Mutating an antibody Fv against a bacterial decarboxylase

The target was 4-carboxymuconolactone decarboxylase, a bacterial enzyme. The site combined an extended stretch near its N terminus with a neighboring helical surface that bears both hydrophobic and acidic side chains.

Target sequence: MTTAQNAAQNAGQNAVPDTGPYEETYRTLFGAVPGSVRERWEFSAQHGRFTAPGLLEELREEVIVRSPLGLKVQQLVQFAQLAALGRADAARHHALAAVRAGAGGRDLLAVAETTLITSGVPGYSLALTLAREALAATDTPESSP

Starting Fv: VH: QVQLQESGPGLVAPSQSLSITCTVSGFPLASSFINWVRQPPGKGLEWLGMIFGEHFTLYNSALKSRLSISKDNSKSQVFLKMNSLHTDDTARYYCARQDGKVLDYWGQGTTLTVSS VL: DIVLTQSPASLSASVGETVTITCRASGNIGKALAWYQQKQGKSPQLLVYYASNLADGVPSRFSGSGSGTQYSLKINSLQPDDFGSYYCQHSYTDAFTFGGGTKLEIK

The two are predicted to dock like this:
Amino acid sequence: MTTAQNAAQNAGQNAVPDTGPYEETYRTLFGAVPGSVRERWEFSAQHGRFTAPGLLEELREEVIVRSPLGLKVQQLVQFAQLAALGRADAARHHALAAVRAGAGGRDLLAVAETTLITSGVPGYSLALTLAREALAATDTPESSP
Amino acid sequence: QVQLQESGPGLVAPSQSLSITCTVSGFPLASSFINWVRQPPGKGLEWLGMIFGEHFTLYNSALKSRLSISKDNSKSQVFLKMNSLHTDDTARYYCARQDGKVLDYWGQGTTLTVSS
Amino acid sequence: DIVLTQSPASLSASVGETVTITCRASGNIGKALAWYQQKQGKSPQLLVYYASNLADGVPSRFSGSGSGTQYSLKINSLQPDDFGSYYCQHSYTDAFTFGGGTKLEIK
Repeated sequence: MTTAQNAAQNAGQNAVPDTGPYEETYRTLFGAVPGSVRERWEFSAQHGRFTAPGLLEELREEVIVRSPLGLKVQQLVQFAQLAALGRADAARHHALAAVRAGAGGRDLLAVAETTLITSGVPGYSLALTLAREALAATDTPESSP
Repeated sequence: QVQLQESGPGLVAPSQSLSITCTVSGFPLASSFINWVRQPPGKGLEWLGMIFGEHFTLYNSALKSRLSISKDNSKSQVFLKMNSLHTDDTARYYCARQDGKVLDYWGQGTTLTVSS
Repeated sequence: DIVLTQSPASLSASVGETVTITCRASGNIGKALAWYQQKQGKSPQLLVYYASNLADGVPSRFSGSGSGTQYSLKINSLQPDDFGSYYCQHSYTDAFTFGGGTKLEIK
């Protein structure tokens, strides 16, 4: 009766990530999960394509969280790089993360001075502005590193 | 020699929880993708989820509320846990290594029977 | 979601025959398709990846083909050891979705 015409079929499946551990890391660094991060996670998972975001988060944990530089210096490095590239919104997050990790005004000023050497006045001016914003937003006392 | 071997409880009552261990050897677990697949008696293969790295997990959306995949790299072990078992969860459970986008090495599987 | 429909669900054949089994995807999967063989009482084994590449150690009498939504596994000169079940699987999305299987039985 049923022969070669009986085709077996499985319903399609969606993959759903567990982003909880990554959310915890972002809250530690920035006080919240950035909106752009949540948006790329949701869009990628919605289309069944979360592998690139997932691998990115694993790489970020290895390079940033487990950095031999330690968290404070790592955030200052990212602040410097993004300020030099003129990426104001991203640089703002990392200036804040550096202050949350214990950076003080002298640390942020040194980053701005270094950026002056490598990227000139536009990077220097951006870094100074973001440094003042980050210190004001957190009310963190100036550190003495 | 790449090897994977599952071990589990065999028989579990409904509403209880399952824990199956996959012990691996012959490759570095810490940098490998490991997947779980099950097969109910007389039926096809159903992907359950995967783990990679420290925290990267993906789950079959139909089962996510009941599944958890974790590992211990120092023991070369991967764990599948499933809560609120039903008789429909009766199946042979496999762990398999992912290479690229395929499952190139499979364990022999362990049978779970969920019966009242 | 992209589902896989295998046909036939079961097939009887004799040693020495040539058989073809098919796997149809409900959407284009760009050759992101693998075939697995599962002998009775054993775990699945990879046969073909990326639609047409034979896995290491697989005899050349197996061949995979297809693109887009239509894929086939062909077994020439069927041997006694070839009887069992065959599954296609796509990886176009993160979930490893399997077809329902094709049982190949000795006639």

Binder residues carry the prefix H: or L: for the heavy or light chain and are numbered sequentially along each chain, not by an antibody convention. Target residues have no prefix. All structures were predicted, and every statement about binding rests on a computed assessment of their interfaces, with nothing measured. Each round was built on and compared with the reference, the best design up to that point.

Round 1 changed T to I at position L:93, in CDR-L3, and predicted affinity fell sharply. The threonine had rested against G48 in a target loop, whereas the mutant could not be placed reliably on the target. Isoleucine is larger and lacks the hydroxyl, which may suit this close approach to the backbone poorly.

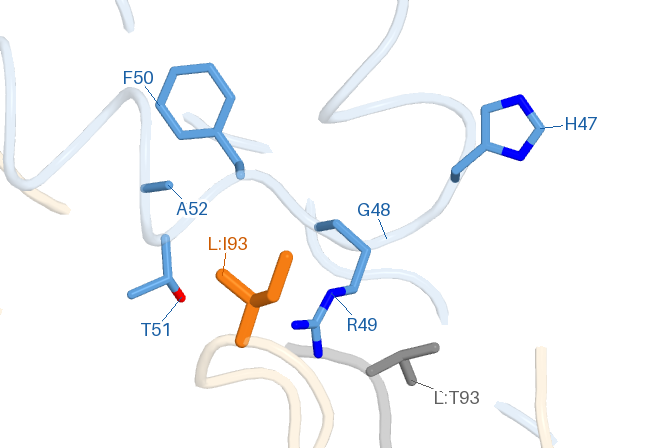
T to I at L:93, overlaid on the reference pose near G48, R49 and F50, with the old side chain gray, the new one orange and target residues blue. Only one of the repeated predictions is pictured each time, with dashes for its possible hydrogen bonds; the discussion ignores those that don't recur across predictions.

Round 2 combined F to L at position H:56, in CDR-H2, with A to F at position L:95, in CDR-L3. The pair was computed to be favorable. The leucine gave up contact with T51 but still lay against F50, G54, L55 and E58, and kept the backbone hydrogen bonds to Y22 and E58. Where alanine had touched only Q13, the new ring also covered N14 and A15, plausibly burying more surface. The pose shifted, bringing H:K101 near the similarly charged R49 and loosening some framework contacts with the N-terminal stretch. Neither mutation could be credited alone, and both entered the reference.

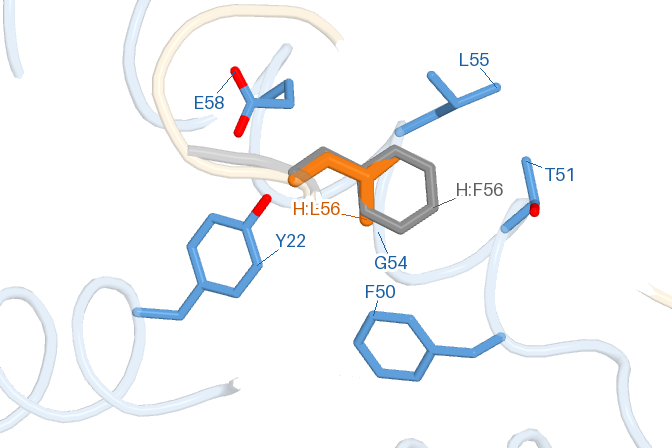
F to L at H:56, with Y22, F50, T51, G54, L55 and E58.

In round 3, H to K at position H:55 accompanied L to A at position H:58, and the design was predicted to bind far worse. No dependable pose emerged. The histidine had touched P21 and Y22 and hydrogen-bonded to E61, while the leucine had met P17 and F50. Losing either a ring or a hydrophobic filler could explain the result.

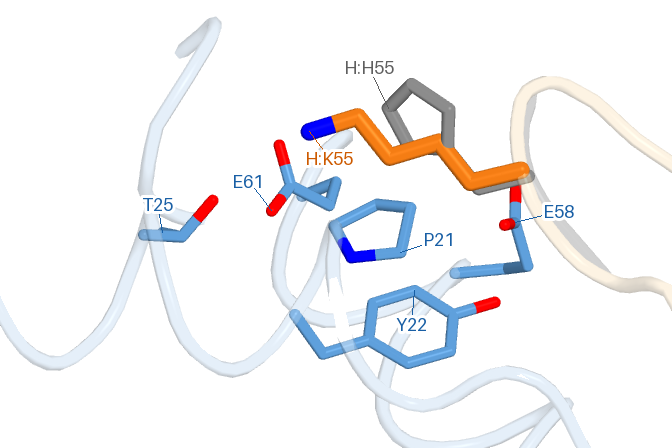
H to K at H:55, with P21, Y22, E58 and E61.

Round 4 paired G to K at position H:53 with K to W at position H:101, in CDR-H3. Predicted affinity dropped steeply, and the placement became uncertain. The glycine had only grazed E58. A salt bridge there and relief of the repulsion at R49 were chemically conceivable, but either bulky newcomer may have been hard to accommodate.

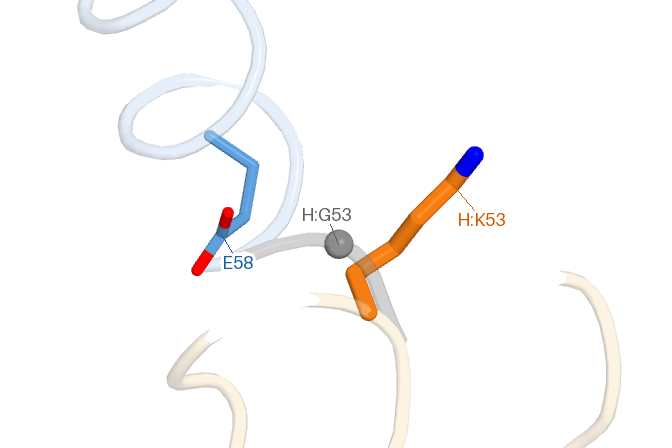
G to K at H:53, with E58.

The mutation in round 5, D to H at position L:94, was computed to be strongly unfavorable. Aspartate had contacted G48 and R49, paired its backbone with that of G48, and hydrogen-bonded to T51 and to the backbone of F50 and T51. Histidine yielded no convincing complex. A carboxylate suits the exposed amide groups at the start of a helix, and an imidazole probably could not replace it.

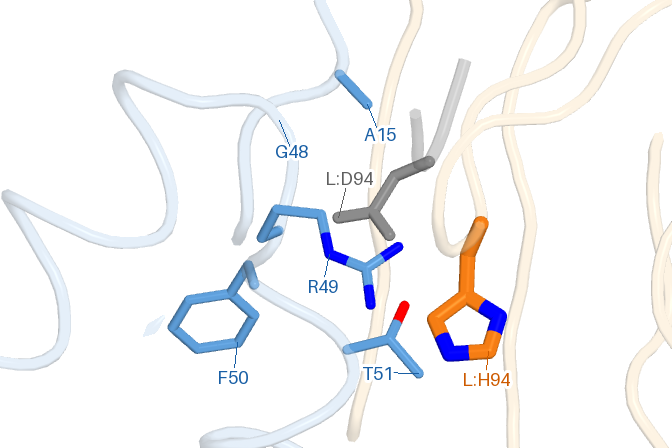
D to H at L:94, overlaid on the reference pose beside G48, R49, F50 and T51.

Round 6 introduced Y to D at position H:59, and predicted affinity fell. Both residues made the same backbone hydrogen bond with V16, although nearby H:S61 lost its contact with that valine. The contacts explained little more; the tyrosine may have supported the antibody's own strand.

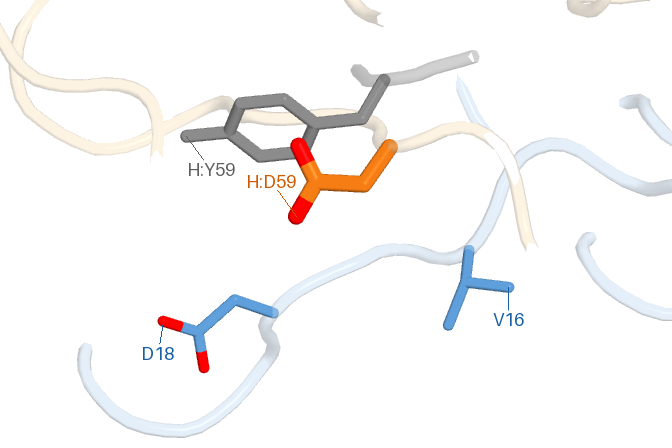
Y to D at H:59, with V16 and D18.

With F to L at position H:52, the design in round 7 was predicted to bind worse. Leucine still touched L55, while H:F33 gained contact with T51 and L:Y92 a backbone hydrogen bond to R49. These additions did not account for the decline, but the smaller side chain may have covered L55 less fully.

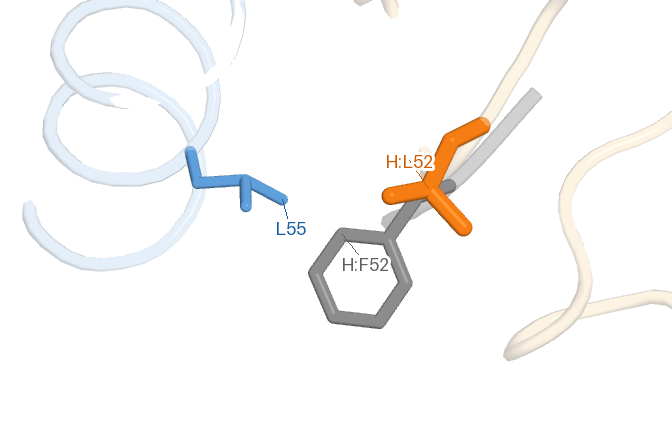
F to L at H:52, with L55.

Round 8 joined H to M at position H:55 with D to V at position L:94. The combination was computed to be highly unfavorable and left the binding mode unresolved. Methionine was a poor substitute for the histidine's hydrogen bond to E61, and valine had no polar group to offer F50 and T51. Their separate costs remained unknown.

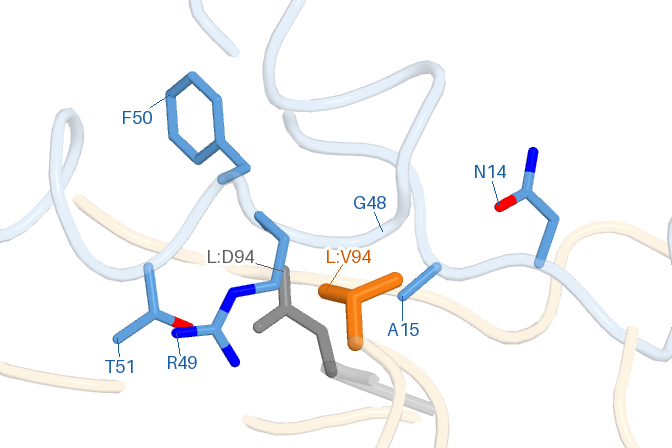
D to V at L:94, overlaid on the reference pose beside G48, R49, F50 and T51.

Round 9 made D to E at position L:94 and F to V at position L:95, and predicted affinity declined. Glutamate preserved the hydrogen bonds to F50 and T51 but lost the backbone pairing with G48. Valine retained N14 and A15 but no longer reached Q13. Contacts of L:T93 with G48 and H:S61 with V16 also disappeared. Keeping the carboxylate may explain why this loss was milder than with histidine, though either mutation could have caused it.

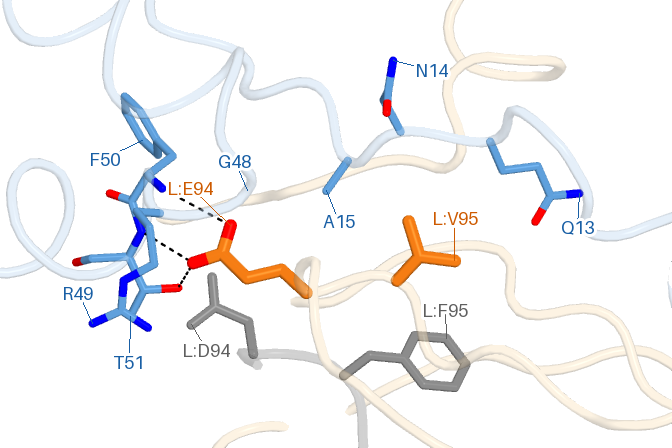
D to E at L:94 and F to V at L:95, with Q13, N14, A15, G48, R49, F50 and T51.

In round 10, G to L at position H:53 came with K to M at position H:101. This design was predicted to bind much worse and had no trustworthy pose. As in round 4, added bulk near E58 and removal of the lysine near R49 could not be told apart.

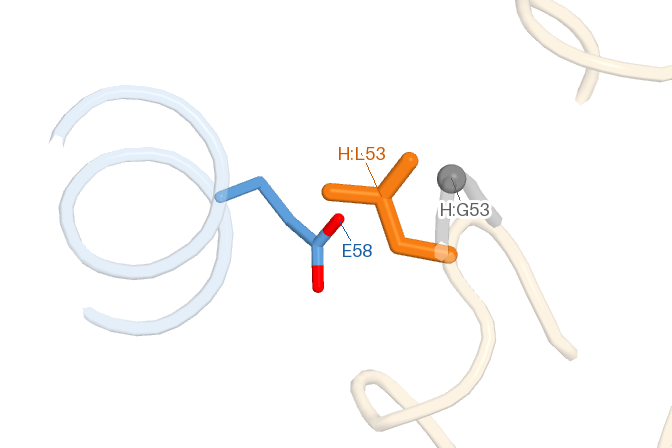
G to L at H:53, overlaid on the reference pose beside E58.

Round 11 tested G to L at position H:53 alone, and it was computed to be unfavorable. Leucine pressed against E58 and some contacts formed elsewhere, but H:H55 lost its hydrogen bond to E61 and H:S61 its contact with V16. Glycine may allow a loop shape that larger residues disturb. The milder loss suggested that methionine at H:101 had added to the damage in round 10.

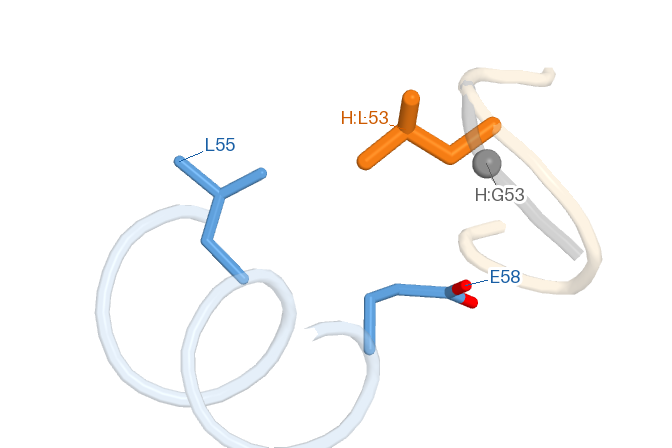
G to L at H:53, with L55 and E58.

After F to K at position H:52 in round 12, predicted affinity fell substantially. The ring's contact with L55 vanished, and lysine found no consistent partner, although L:Y92 gained a backbone hydrogen bond to R49. Together with round 7, this suggested that L55 favored a large hydrophobic neighbor.

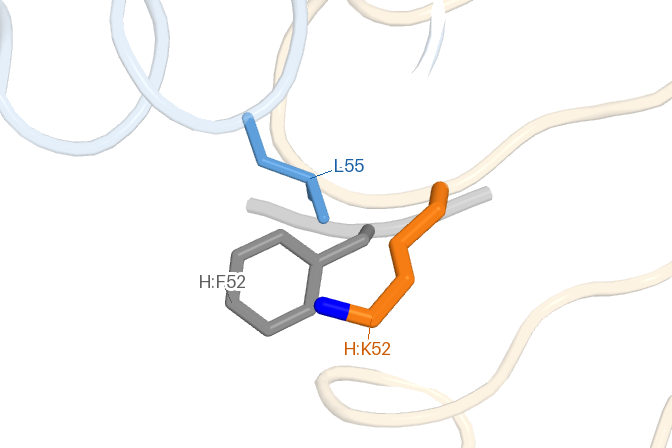
F to K at H:52, with L55.

Round 13 changed E to Y at position H:54, in CDR-H2, and predicted affinity rose. Glutamate had contributed only a backbone hydrogen bond to E58. Tyrosine kept it, lay against E61, E62 and R66, and hydrogen-bonded to E62. H:H55 exchanged its hydrogen bond to E61 for a packing contact, and L:Y92 gained the backbone bond to R49. The benefit probably came from covering more surface while removing a negative charge beside an acidic helix. This design became the reference.

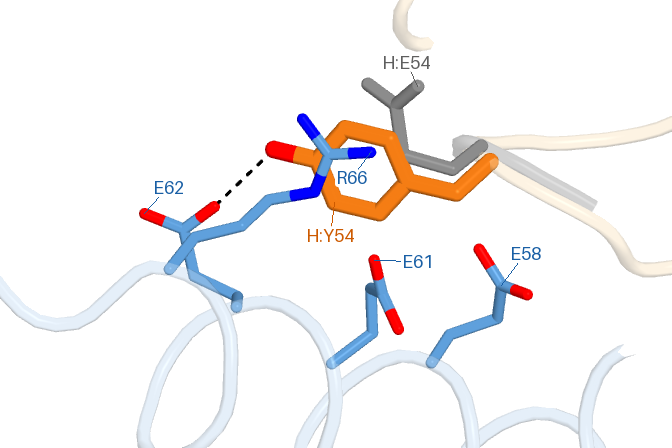
E to Y at H:54, with E58, E61, E62 and R66.

Round 14 applied G to L at position H:53 to the new reference, and the mutant was predicted to bind worse. Leucine again contacted E58 more fully than glycine had, while L:Y92 lost its bond to R49. The preference for glycine thus held in both backgrounds.

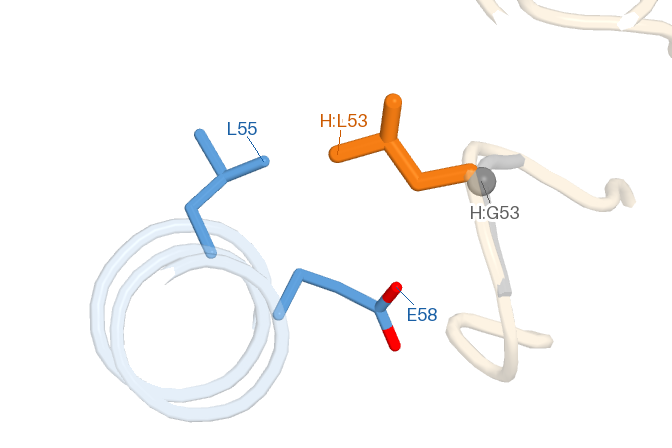
G to L at H:53 in the design carrying H:Y54, with L55 and E58.

Y to K at position H:54, in round 15, was computed to be unfavorable. Lysine kept the backbone bond to E58 but lost the tyrosine's contacts with E61, E62 and R66, and H:H55 reverted to hydrogen bonding with E61. A positive charge near the glutamates apparently could not replace the ring and its hydroxyl.

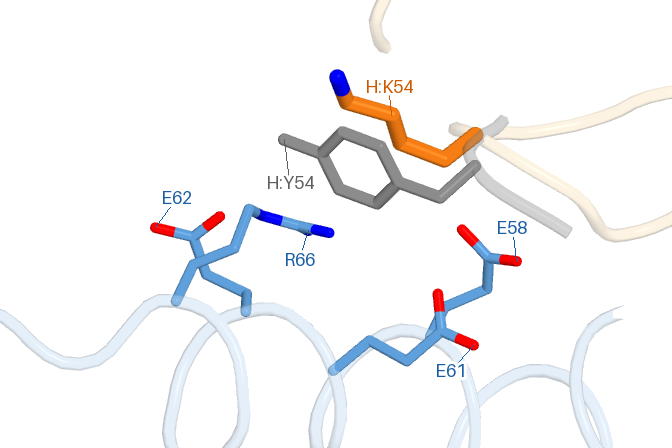
Y to K at H:54, with E58, E61, E62 and R66.

The best design was therefore that of round 13, carrying E to Y at H:54, F to L at H:56 and A to F at L:95. It was predicted to bind far better than the starting Fv, with moderate confidence in the modelled interface.

Final Fv: VH: QVQLQESGPGLVAPSQSLSITCTVSGFPLASSFINWVRQPPGKGLEWLGMIFGYHLTLYNSALKSRLSISKDNSKSQVFLKMNSLHTDDTARYYCARQDGKVLDYWGQGTTLTVSS VL: DIVLTQSPASLSASVGETVTITCRASGNIGKALAWYQQKQGKSPQLLVYYASNLADGVPSRFSGSGSGTQYSLKINSLQPDDFGSYYCQHSYTDFFTFGGGTKLEIK

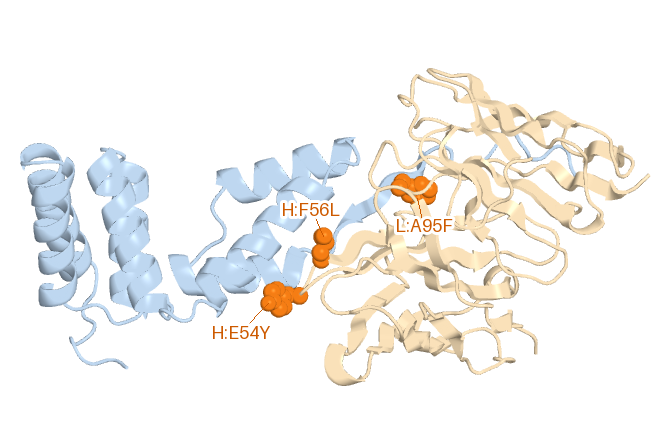
The final complex, with the target pale blue, the binder pale orange and the side chains that differ from the start as orange spheres.

For this target, the predictions favored an interface carried by CDR-H2 and CDR-L3, with H:59 and H:61 pairing through their backbones with V16 and N14. In CDR-H2, they favored phenylalanine at H:52 against L55, glycine at H:53, and tyrosine at H:54 across E61, E62 and R66, with tyrosine also retained at H:59. In CDR-L3, they favored threonine at L:93 and aspartate at L:94 against the stretch from G48 to T51. Leucine at H:56 and phenylalanine at L:95 were supported as a pair, while histidine at H:55, leucine at H:58 and lysine at H:101 were only ever replaced alongside other mutations. The changes to avoid, on these predictions, were bulk at H:53, a smaller or charged residue at H:52, charge in place of the rings at H:54 and H:59, isoleucine at L:93, and loss of the carboxylate at L:94.